# Substitutions in a nanobody designed against an actinomycete methyltransferase

The target was a methyltransferase family protein from Actinomycetes.

Target sequence: MQPAHAEAGAIRGRVLDAGCGTGEHTLMAAGLGLDATGIDLASRALRTAEDKARVRGRTARFLRYDARELATFSEQFDTALDCGLFHVLGGEVRTAYVAGLRTVLRSGRRCFLLCISDRERGDWGTVHRASRSDVEAAFSDGWRIDSVEPSAIHLIGDPGHVEAWLVALTRT

Starting nanobody, numbered sequentially rather than by an antibody scheme: EVQLVESGGGLVQAGGSLRLSCAASGSISGIYFAGWYRQAPGKQRVVVASISSSGFALYSNSVKGRFTISRDNAKNTVYLQMNSLKPEDTAVYYCWLDDDDDVEYWGQGTQVTVSS

Predicted structure:
Amino acid sequence: MQPAHAEAGAIRGRVLDAGCGTGEHTLMAAGLGLDATGIDLASRALRTAEDKARVRGRTARFLRYDARELATFSEQFDTALDCGLFHVLGGEVRTAYVAGLRTVLRSGRRCFLLCISDRERGDWGTVHRASRSDVEAAFSDGWRIDSVEPSAIHLIGDPGHVEAWLVALTRT
Amino acid sequence: EVQLVESGGGLVQAGGSLRLSCAASGSISGIYFAGWYRQAPGKQRVVVASISSSGFALYSNSVKGRFTISRDNAKNTVYLQMNSLKPEDTAVYYCWLDDDDDVEYWGQGTQVTVSS
């Protein structure tokens, strides 16, 4: 779990976990008593997330949905979480995704994003490392960047961690 | 081997209704996730609706309130009830599903044409 995202009061209301994977952040939000929805394209990961919800006694919604099509999404949210989805997207696909996040949040609502940073020296395949200026450019239209903090992504079962940016955003 | 077969498409006047069905041509282990996409001429395929294992459904803005996705687990069949149809709904409609063994299936598509 990413501790900075779990701070009391920072994540509130109806929560969308975009690219939720096995649902750790979705279930963290549900554990805070929030209305949490996780979306992902990986059905096996979503099955694991639903099993974890049952075992932990938590209620959350999981659905197979392409986050790149968030602009057509029929629901609105108060908080959006992105833990590792942004950095696997590039180019026009990333631009469409960021626009979609803006669409599902009303003005004044927030997004918290964790992405691999340009300070990371390891080889992580096809992910797109981001500089602070890459983040600023990606969220230049329709967003206020509240903070960009050095952070880490901790790998289950692996040594060490991955250098990351923790980004707090407000939809304007 | 196993394919999804859509049915229920056709020509309908604006304001009318259609019910699409999607069933496997053979045996599947069940329905875990399912959904519908549509593709209008010259456009990319886009999401219409998705439904989860628990029956939670989500719709695109363009169809919410008019379309209803549903599933019959006993028949391993997915449906799309389409009401208040508009010319803009004209497209080939494709169903997909993931079965209980995480095997993904897609249909060949069924044409829906809404005349004004």

Nothing was measured in the laboratory: every structure was computed, and every outcome was judged from a model's scoring of the interface.

1. The first candidate combined Tyr32 to Asp in CDR1, Phe56 to Trp in CDR2, and Asp98 to Glu and Asp102 to Gly in CDR3, and was far inferior to the starting design by the score. Tyr32 had hydrogen-bonded to target Glu50, Phe56 had rested on target Thr37, Arg61 and Leu63, and the aspartates had formed salt bridges with target Arg64 and Arg44, respectively. No reliable complex emerged to show which change mattered.

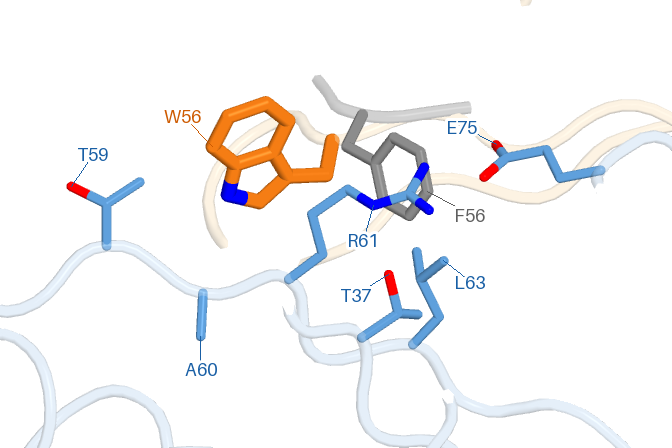
Phe56 to Trp near target Thr37, Arg61 and Leu63, with the old side chain gray, the new one orange and target residues blue. Here and below, any dashes link polar atoms that lie close in one sampled model; only those that persist from model to model count as bonds in the text.

2. Leu58 to Ile in CDR2, with Glu104 to Asp in CDR3, increased predicted affinity, and this candidate became the current lead. Leucine had touched target Leu63 and Phe73; isoleucine, which branches nearer the backbone, also reached target Tyr65 and Glu75. The shorter acid at 104 kept the salt bridge to target Arg64, and binder Asp98 gained one to target Arg47. Fuller packing and extra charge pairing could each have contributed.

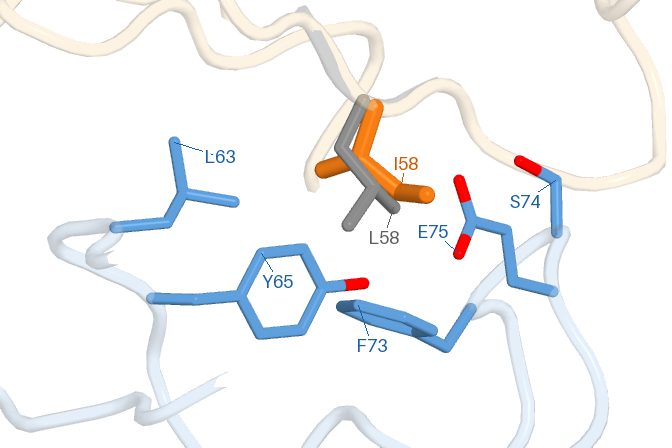
Leu58 to Ile among target Leu63, Tyr65, Phe73 and Glu75.

3. Ser50 to Tyr, Ile51 to Asp and Ser52 to Arg in CDR2, together with Asp98 to Lys, gave a large predicted loss. Binder Ser50 had hydrogen-bonded to the backbone of target Arg64, while its two neighbors only grazed that strand. The model could not place the variant confidently. Tyrosine may have crowded the strand, and lysine would bring positive charge to where aspartate had paired with target Arg47 and Arg64.

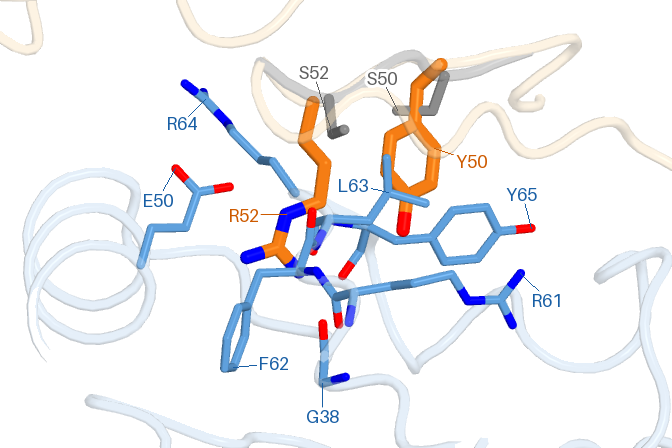
Ser52 to Arg and Ser50 to Tyr, overlaid on the earlier design's pose near target Phe62, Leu63 and Arg64.

4. With Tyr32 to Trp, Tyr59 to Ser, Asp98 to Trp and Asp99 to Gln, the candidate came out far behind in the prediction. Its placement was uncertain. Binder residues 59 and 99 had bonded through their backbones to target Ser74 and Arg47, which other side chains could in principle allow. Tryptophan at 98, however, could not reproduce the aspartate's salt bridges, making it a plausible contributor.

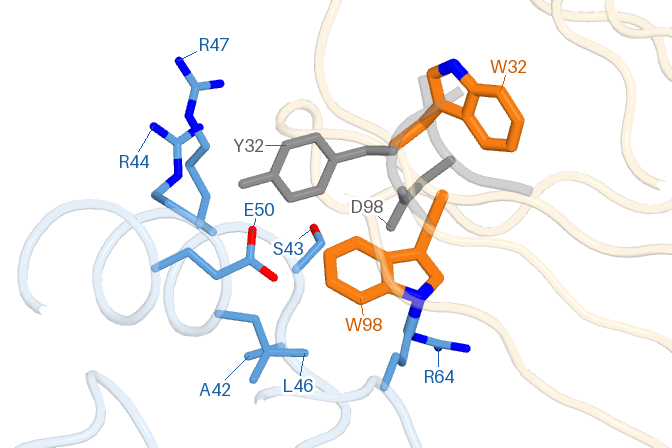
Asp98 to Trp and Tyr32 to Trp near target Ser43, Arg47, Glu50 and Arg64.

5. Asp100 to Asn and Asp104 to Gly, both in CDR3, were together predicted to impair binding. Asn100 preserved the backbone hydrogen bond to target Arg47, but glycine gave up the salt bridge to target Arg64. Binder Asp98 lost its pairing with target Arg47, though it gained packing on target Ser43. Removing two negative charges probably left the loop less suited to this arginine-rich surface.

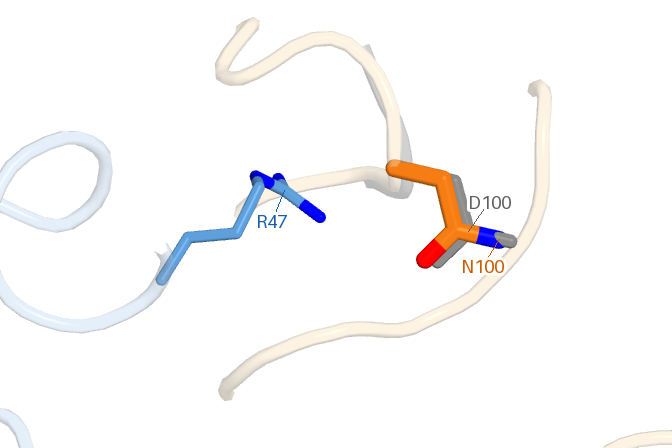
Asp100 to Asn beside target Arg47.

6. After Ser53 to Gly in CDR2 and Asp99 to Thr in CDR3, predicted affinity decreased sharply. Glycine had no hydroxyl to maintain the serine's hydrogen bond to target Glu50. Thr99 still bonded to target Arg47 through its backbone, but neighboring Asp98 lost its salt bridge to target Arg64. Either missing polar interaction could have been costly.

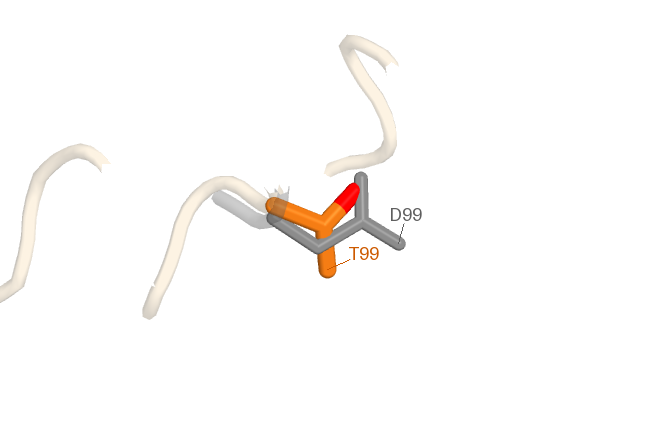
Asp99 to Thr, with no target residue near enough to be drawn.

7. Ile58 to Thr, paired with Asp100 to Asn, proved far inferior by the score. The smaller, more polar threonine held target Leu63 and Phe73 but no longer reached Tyr65 or Glu75, and binder Ser50 lost its bond to the target Arg64 backbone. Asn100 again kept its backbone bond. Since it had accompanied a milder loss in candidate 5, poorer filling at 58 seemed the likelier cause.

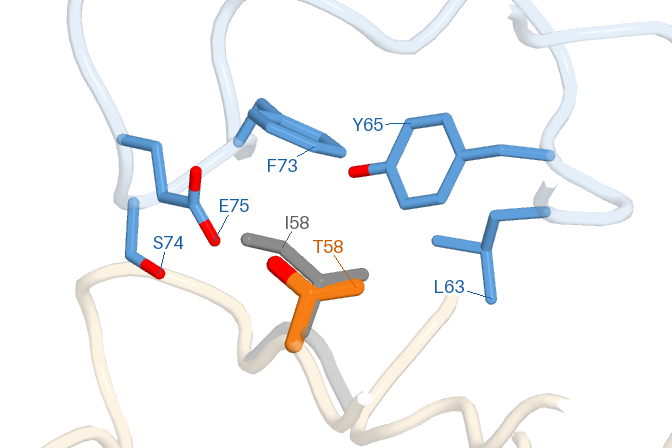
Ile58 to Thr among target Leu63, Tyr65, Phe73 and Glu75.

8. The combination of Tyr32 to Arg, Ile58 to Leu, Asp98 to Glu and Asp104 to Glu was predicted to impair binding severely. No dependable pose was found. Leu58 and Glu104 undid the substitutions of candidate 2, but both had been accommodated in the starting complex. Arginine at 32 may have been repelled by target Arg47, on which tyrosine had rested, and the longer acid at 98 may have misplaced its charge.

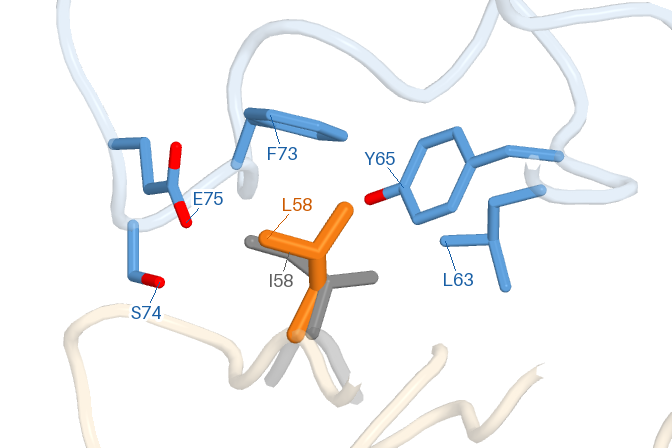
Ile58 to Leu near target Leu63, Tyr65 and Phe73.

9. Ser52 to Asn and Ser54 to Gln, both in CDR2, brought a predicted gain and were carried forward as the current lead. Where serine had only brushed the target, Asn52 hydrogen-bonded to the backbone of target Phe62 and packed against Leu63. Position 54 had no persistent contact before or after. Binder Phe33 shifted its packing from target Arg64 to Glu50, while binder Ser50 and Phe56 each lost some packing. The gain may have reflected this wider resettling as much as the new bond.

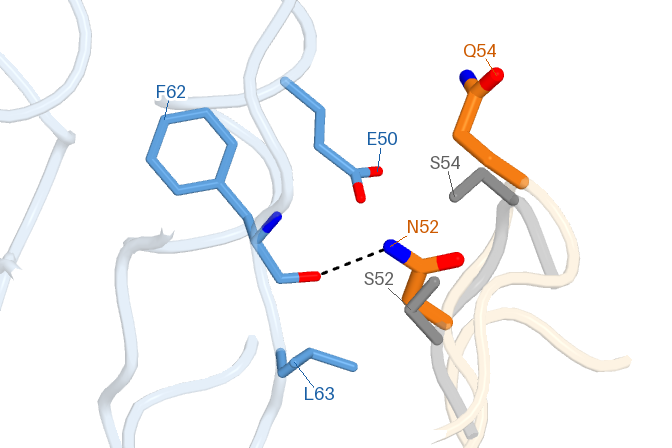
Ser52 to Asn and Ser54 to Gln near target Glu50, Phe62 and Leu63.

10. A candidate carrying Ile58 to Val and Asp98 to Gly fell far behind the current lead in the prediction. Valine, one carbon smaller, retained target Leu63, Tyr65 and Phe73 but missed Glu75. Glycine surrendered both the packing on target Ser43 and the salt bridge to target Arg47, and binder Phe33 and Asp102 each lost a packing contact. The missing carboxylate looked the greater disruption, although it was not tested alone.

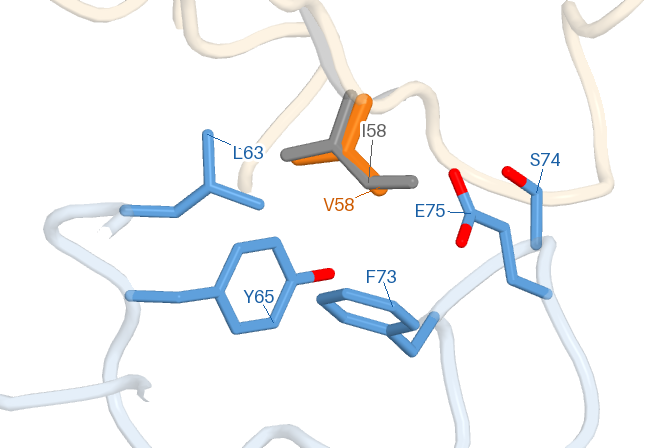
Ile58 to Val among target Leu63, Tyr65, Phe73 and Glu75.

11. Tyr32 to Asp, Asn52 to Ser, Gly55 to Asn and Ala57 to Ser were together predicted to improve binding, and all four passed into the current lead. Asp32 exchanged the tyrosine's hydrogen bond to target Glu50 for a salt bridge to target Arg47. Ser52 gave up the asparagine's bond, which was evidently dispensable here, and binder Asp100 lost its backbone bond to target Arg47. Asn55 made no lasting contact, and Ser57 only skimmed target Arg61 and Leu63. The new charge pair was the most plausible benefit, although Asp32 had also been part of the large loss in candidate 1.

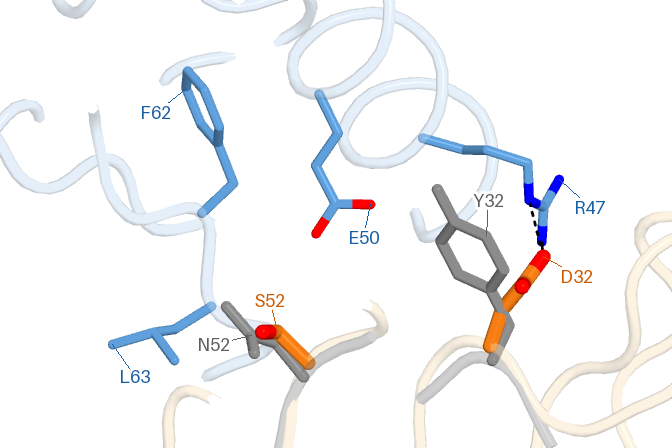
Tyr32 to Asp and Asn52 to Ser near target Arg47, Glu50, Phe62 and Leu63.

12. Asp32 to Tyr with Ser53 to Arg produced a large predicted loss. Tyrosine recovered its hydrogen bond to target Glu50 at the expense of the salt bridge to Arg47. Despite its opposite charge, Arg53 hardly met target Glu50, to which serine had bonded directly, so it may have been too long for the site. Binder Ser50 and Phe56 gained packing, but framework Asn61 lost its bond to target Ala71 and its packing on Thr72.

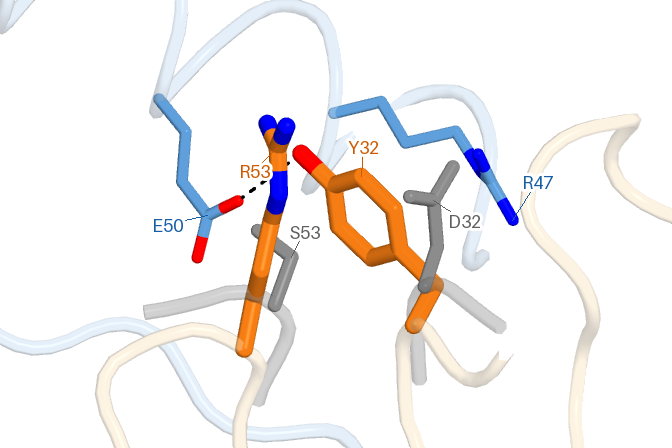
Asp32 to Tyr and Ser53 to Arg beside target Arg47 and Glu50.

13. When Ser50 to Leu, Ile58 to Leu, Tyr59 to Ser and Asp98 to Ser were introduced, predicted affinity decreased greatly. The model settled on no trustworthy arrangement. Leu50 lacked the hydroxyl that had bonded to the target Arg64 backbone, Ser98 lacked the charge that had engaged target Arg47, and leucine at 58 had earlier covered less surface than isoleucine. These costs may have accumulated.

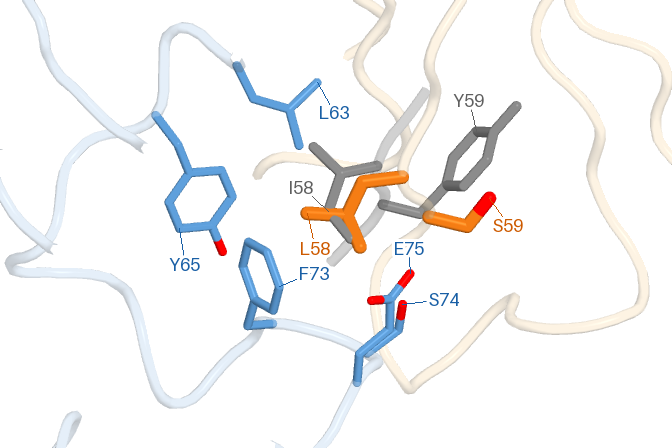
Ile58 to Leu and Tyr59 to Ser near target Leu63, Phe73 and Ser74.

14. Asp32 to Glu, Ser53 to Lys, Ser57 to Tyr and Ile58 to Phe made a candidate far inferior by the score. Each enlarged a side chain, and no confident complex resulted. Lysine replaced the short hydrogen-bond donor to target Glu50, and a rigid ring replaced the isoleucine fitted against target Leu63, Tyr65 and Phe73. Crowding was a reasonable but unconfirmed explanation.

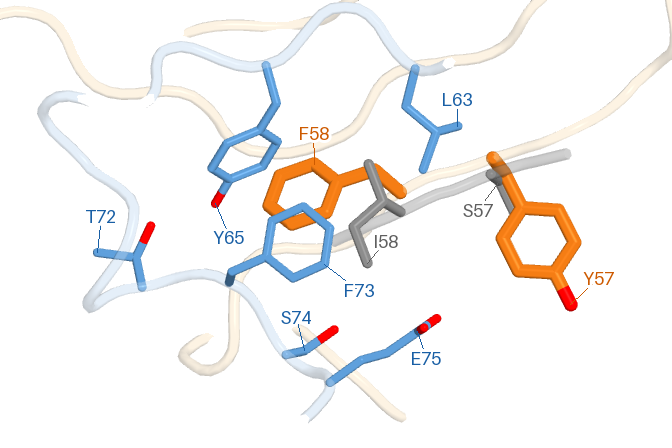
Ile58 to Phe and Ser57 to Tyr, overlaid on the earlier design's pose near target Leu63, Tyr65 and Phe73.

15. Ile58 to Trp and Asp104 to Glu were jointly predicted to impair binding heavily. New contacts could not be assigned reliably. Glutamate at 104 had paired with target Arg64 in the starting design, just as aspartate did, so suspicion fell mainly on tryptophan, which was probably too bulky for the space isoleucine occupied.

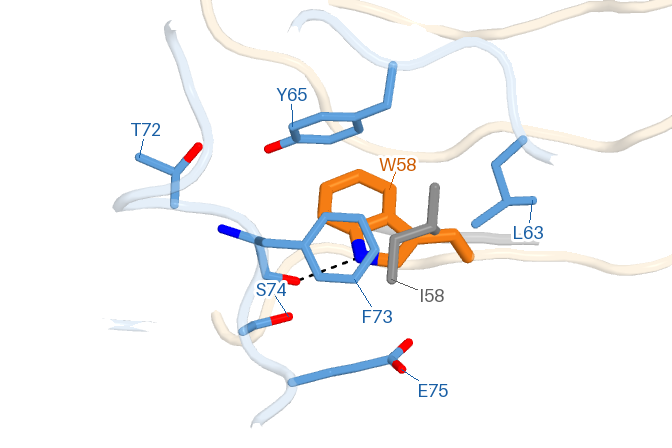
Ile58 to Trp among target Leu63, Tyr65, Phe73 and Glu75.

16. Asp98 to Glu and Asp102 to Gly left the candidate far behind in the prediction. Glu98 hydrogen-bonded to target Ser43 but lost the salt bridge to Arg47, and Gly102 forfeited salt bridges to target Arg44 and Arg47. Binder Asp104 also parted from target Arg64, which bonded to binder Tyr37, while binder Asp32 came close to the like charge of target Glu50. The CDR3 charge network appeared to have come apart, even though position 98 remained acidic.

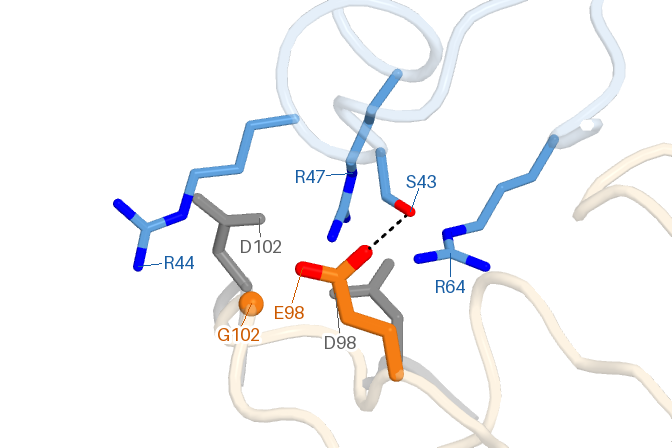
Asp98 to Glu and Asp102 to Gly near target Ser43, Arg44, Arg47 and Arg64.

17. For Asp32 to Tyr combined with Asp98 to Gln, the outcome was a large predicted loss. Both aspartates had formed salt bridges with target Arg47, and neither neutral replacement could do so. The pose was unresolved, but because earlier leads had carried Tyr32, the change at 98, or the loss of both charges together, was the more likely cause.

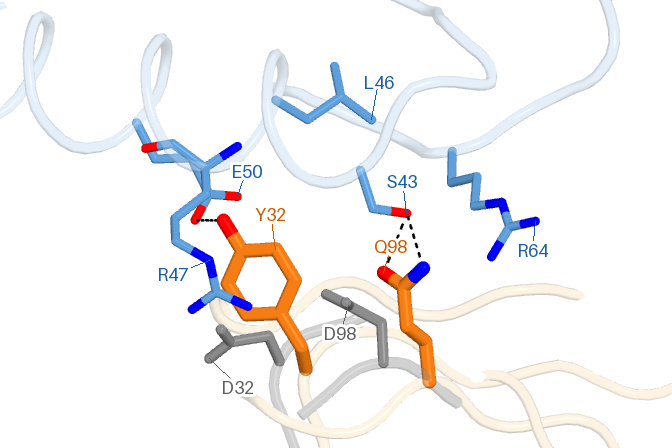
Asp32 to Tyr and Asp98 to Gln near target Ser43, Arg47 and Glu50.

The best design overall was candidate 11, which was far superior to the starting nanobody by the score and had a confidently predicted interface. It carried Tyr32 to Asp, Ser54 to Gln, Gly55 to Asn, Ala57 to Ser, Leu58 to Ile and Glu104 to Asp.

Final sequence: EVQLVESGGGLVQAGGSLRLSCAASGSISGIDFAGWYRQAPGKQRVVVASISSQNFSIYSNSVKGRFTISRDNAKNTVYLQMNSLKPEDTAVYYCWLDDDDDVDYWGQGTQVTVSS

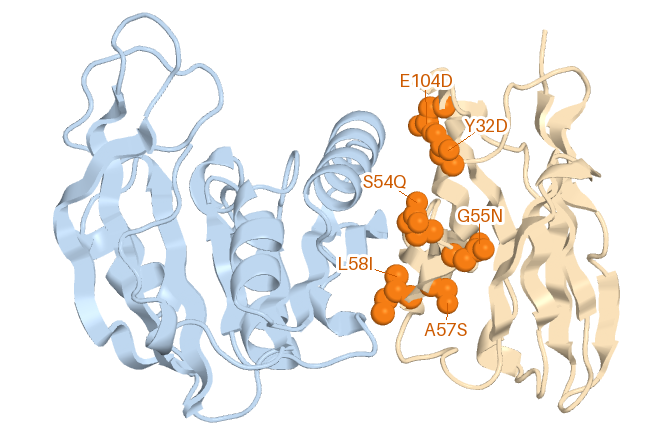
The whole final complex, with the target pale blue, the binder pale orange and side chains that differ from the start as orange spheres.

Against this target, the predictions favored short acidic side chains facing a cluster of arginines. Binder Asp32, Asp98 and Asp102 converged on target Arg47, Asp102 also engaged Arg44, and Asp104 paired with Arg64. They also favored a medium-sized, branched hydrophobic residue at binder position 58, where isoleucine spanned target Leu63, Tyr65, Phe73 and Glu75. Small hydroxyl side chains suited binder positions 50 and 53, bonding to the target Arg64 backbone and to Glu50, respectively.

Several supporting contacts came from residues that were never varied. Binder Phe33 lay against target Leu46, Arg47 and Glu50, Phe56 against Arg61, Trp96 against Arg64, and framework Val47 against Tyr65 and Glu69. Of these, only Phe56 was ever replaced, once and in combination. The backbones of binder Tyr59 and Asn61 bonded to target Ser74 and Thr72.

The predictions disfavored stripping negative charge from CDR3, placing smaller or aromatic residues at 58, and replacing the serines at 50 and 53. Every candidate that altered Asp98, even to glutamate, suffered a large predicted loss. Because substitutions always came in groups, these preferences remain inferences from recurring patterns.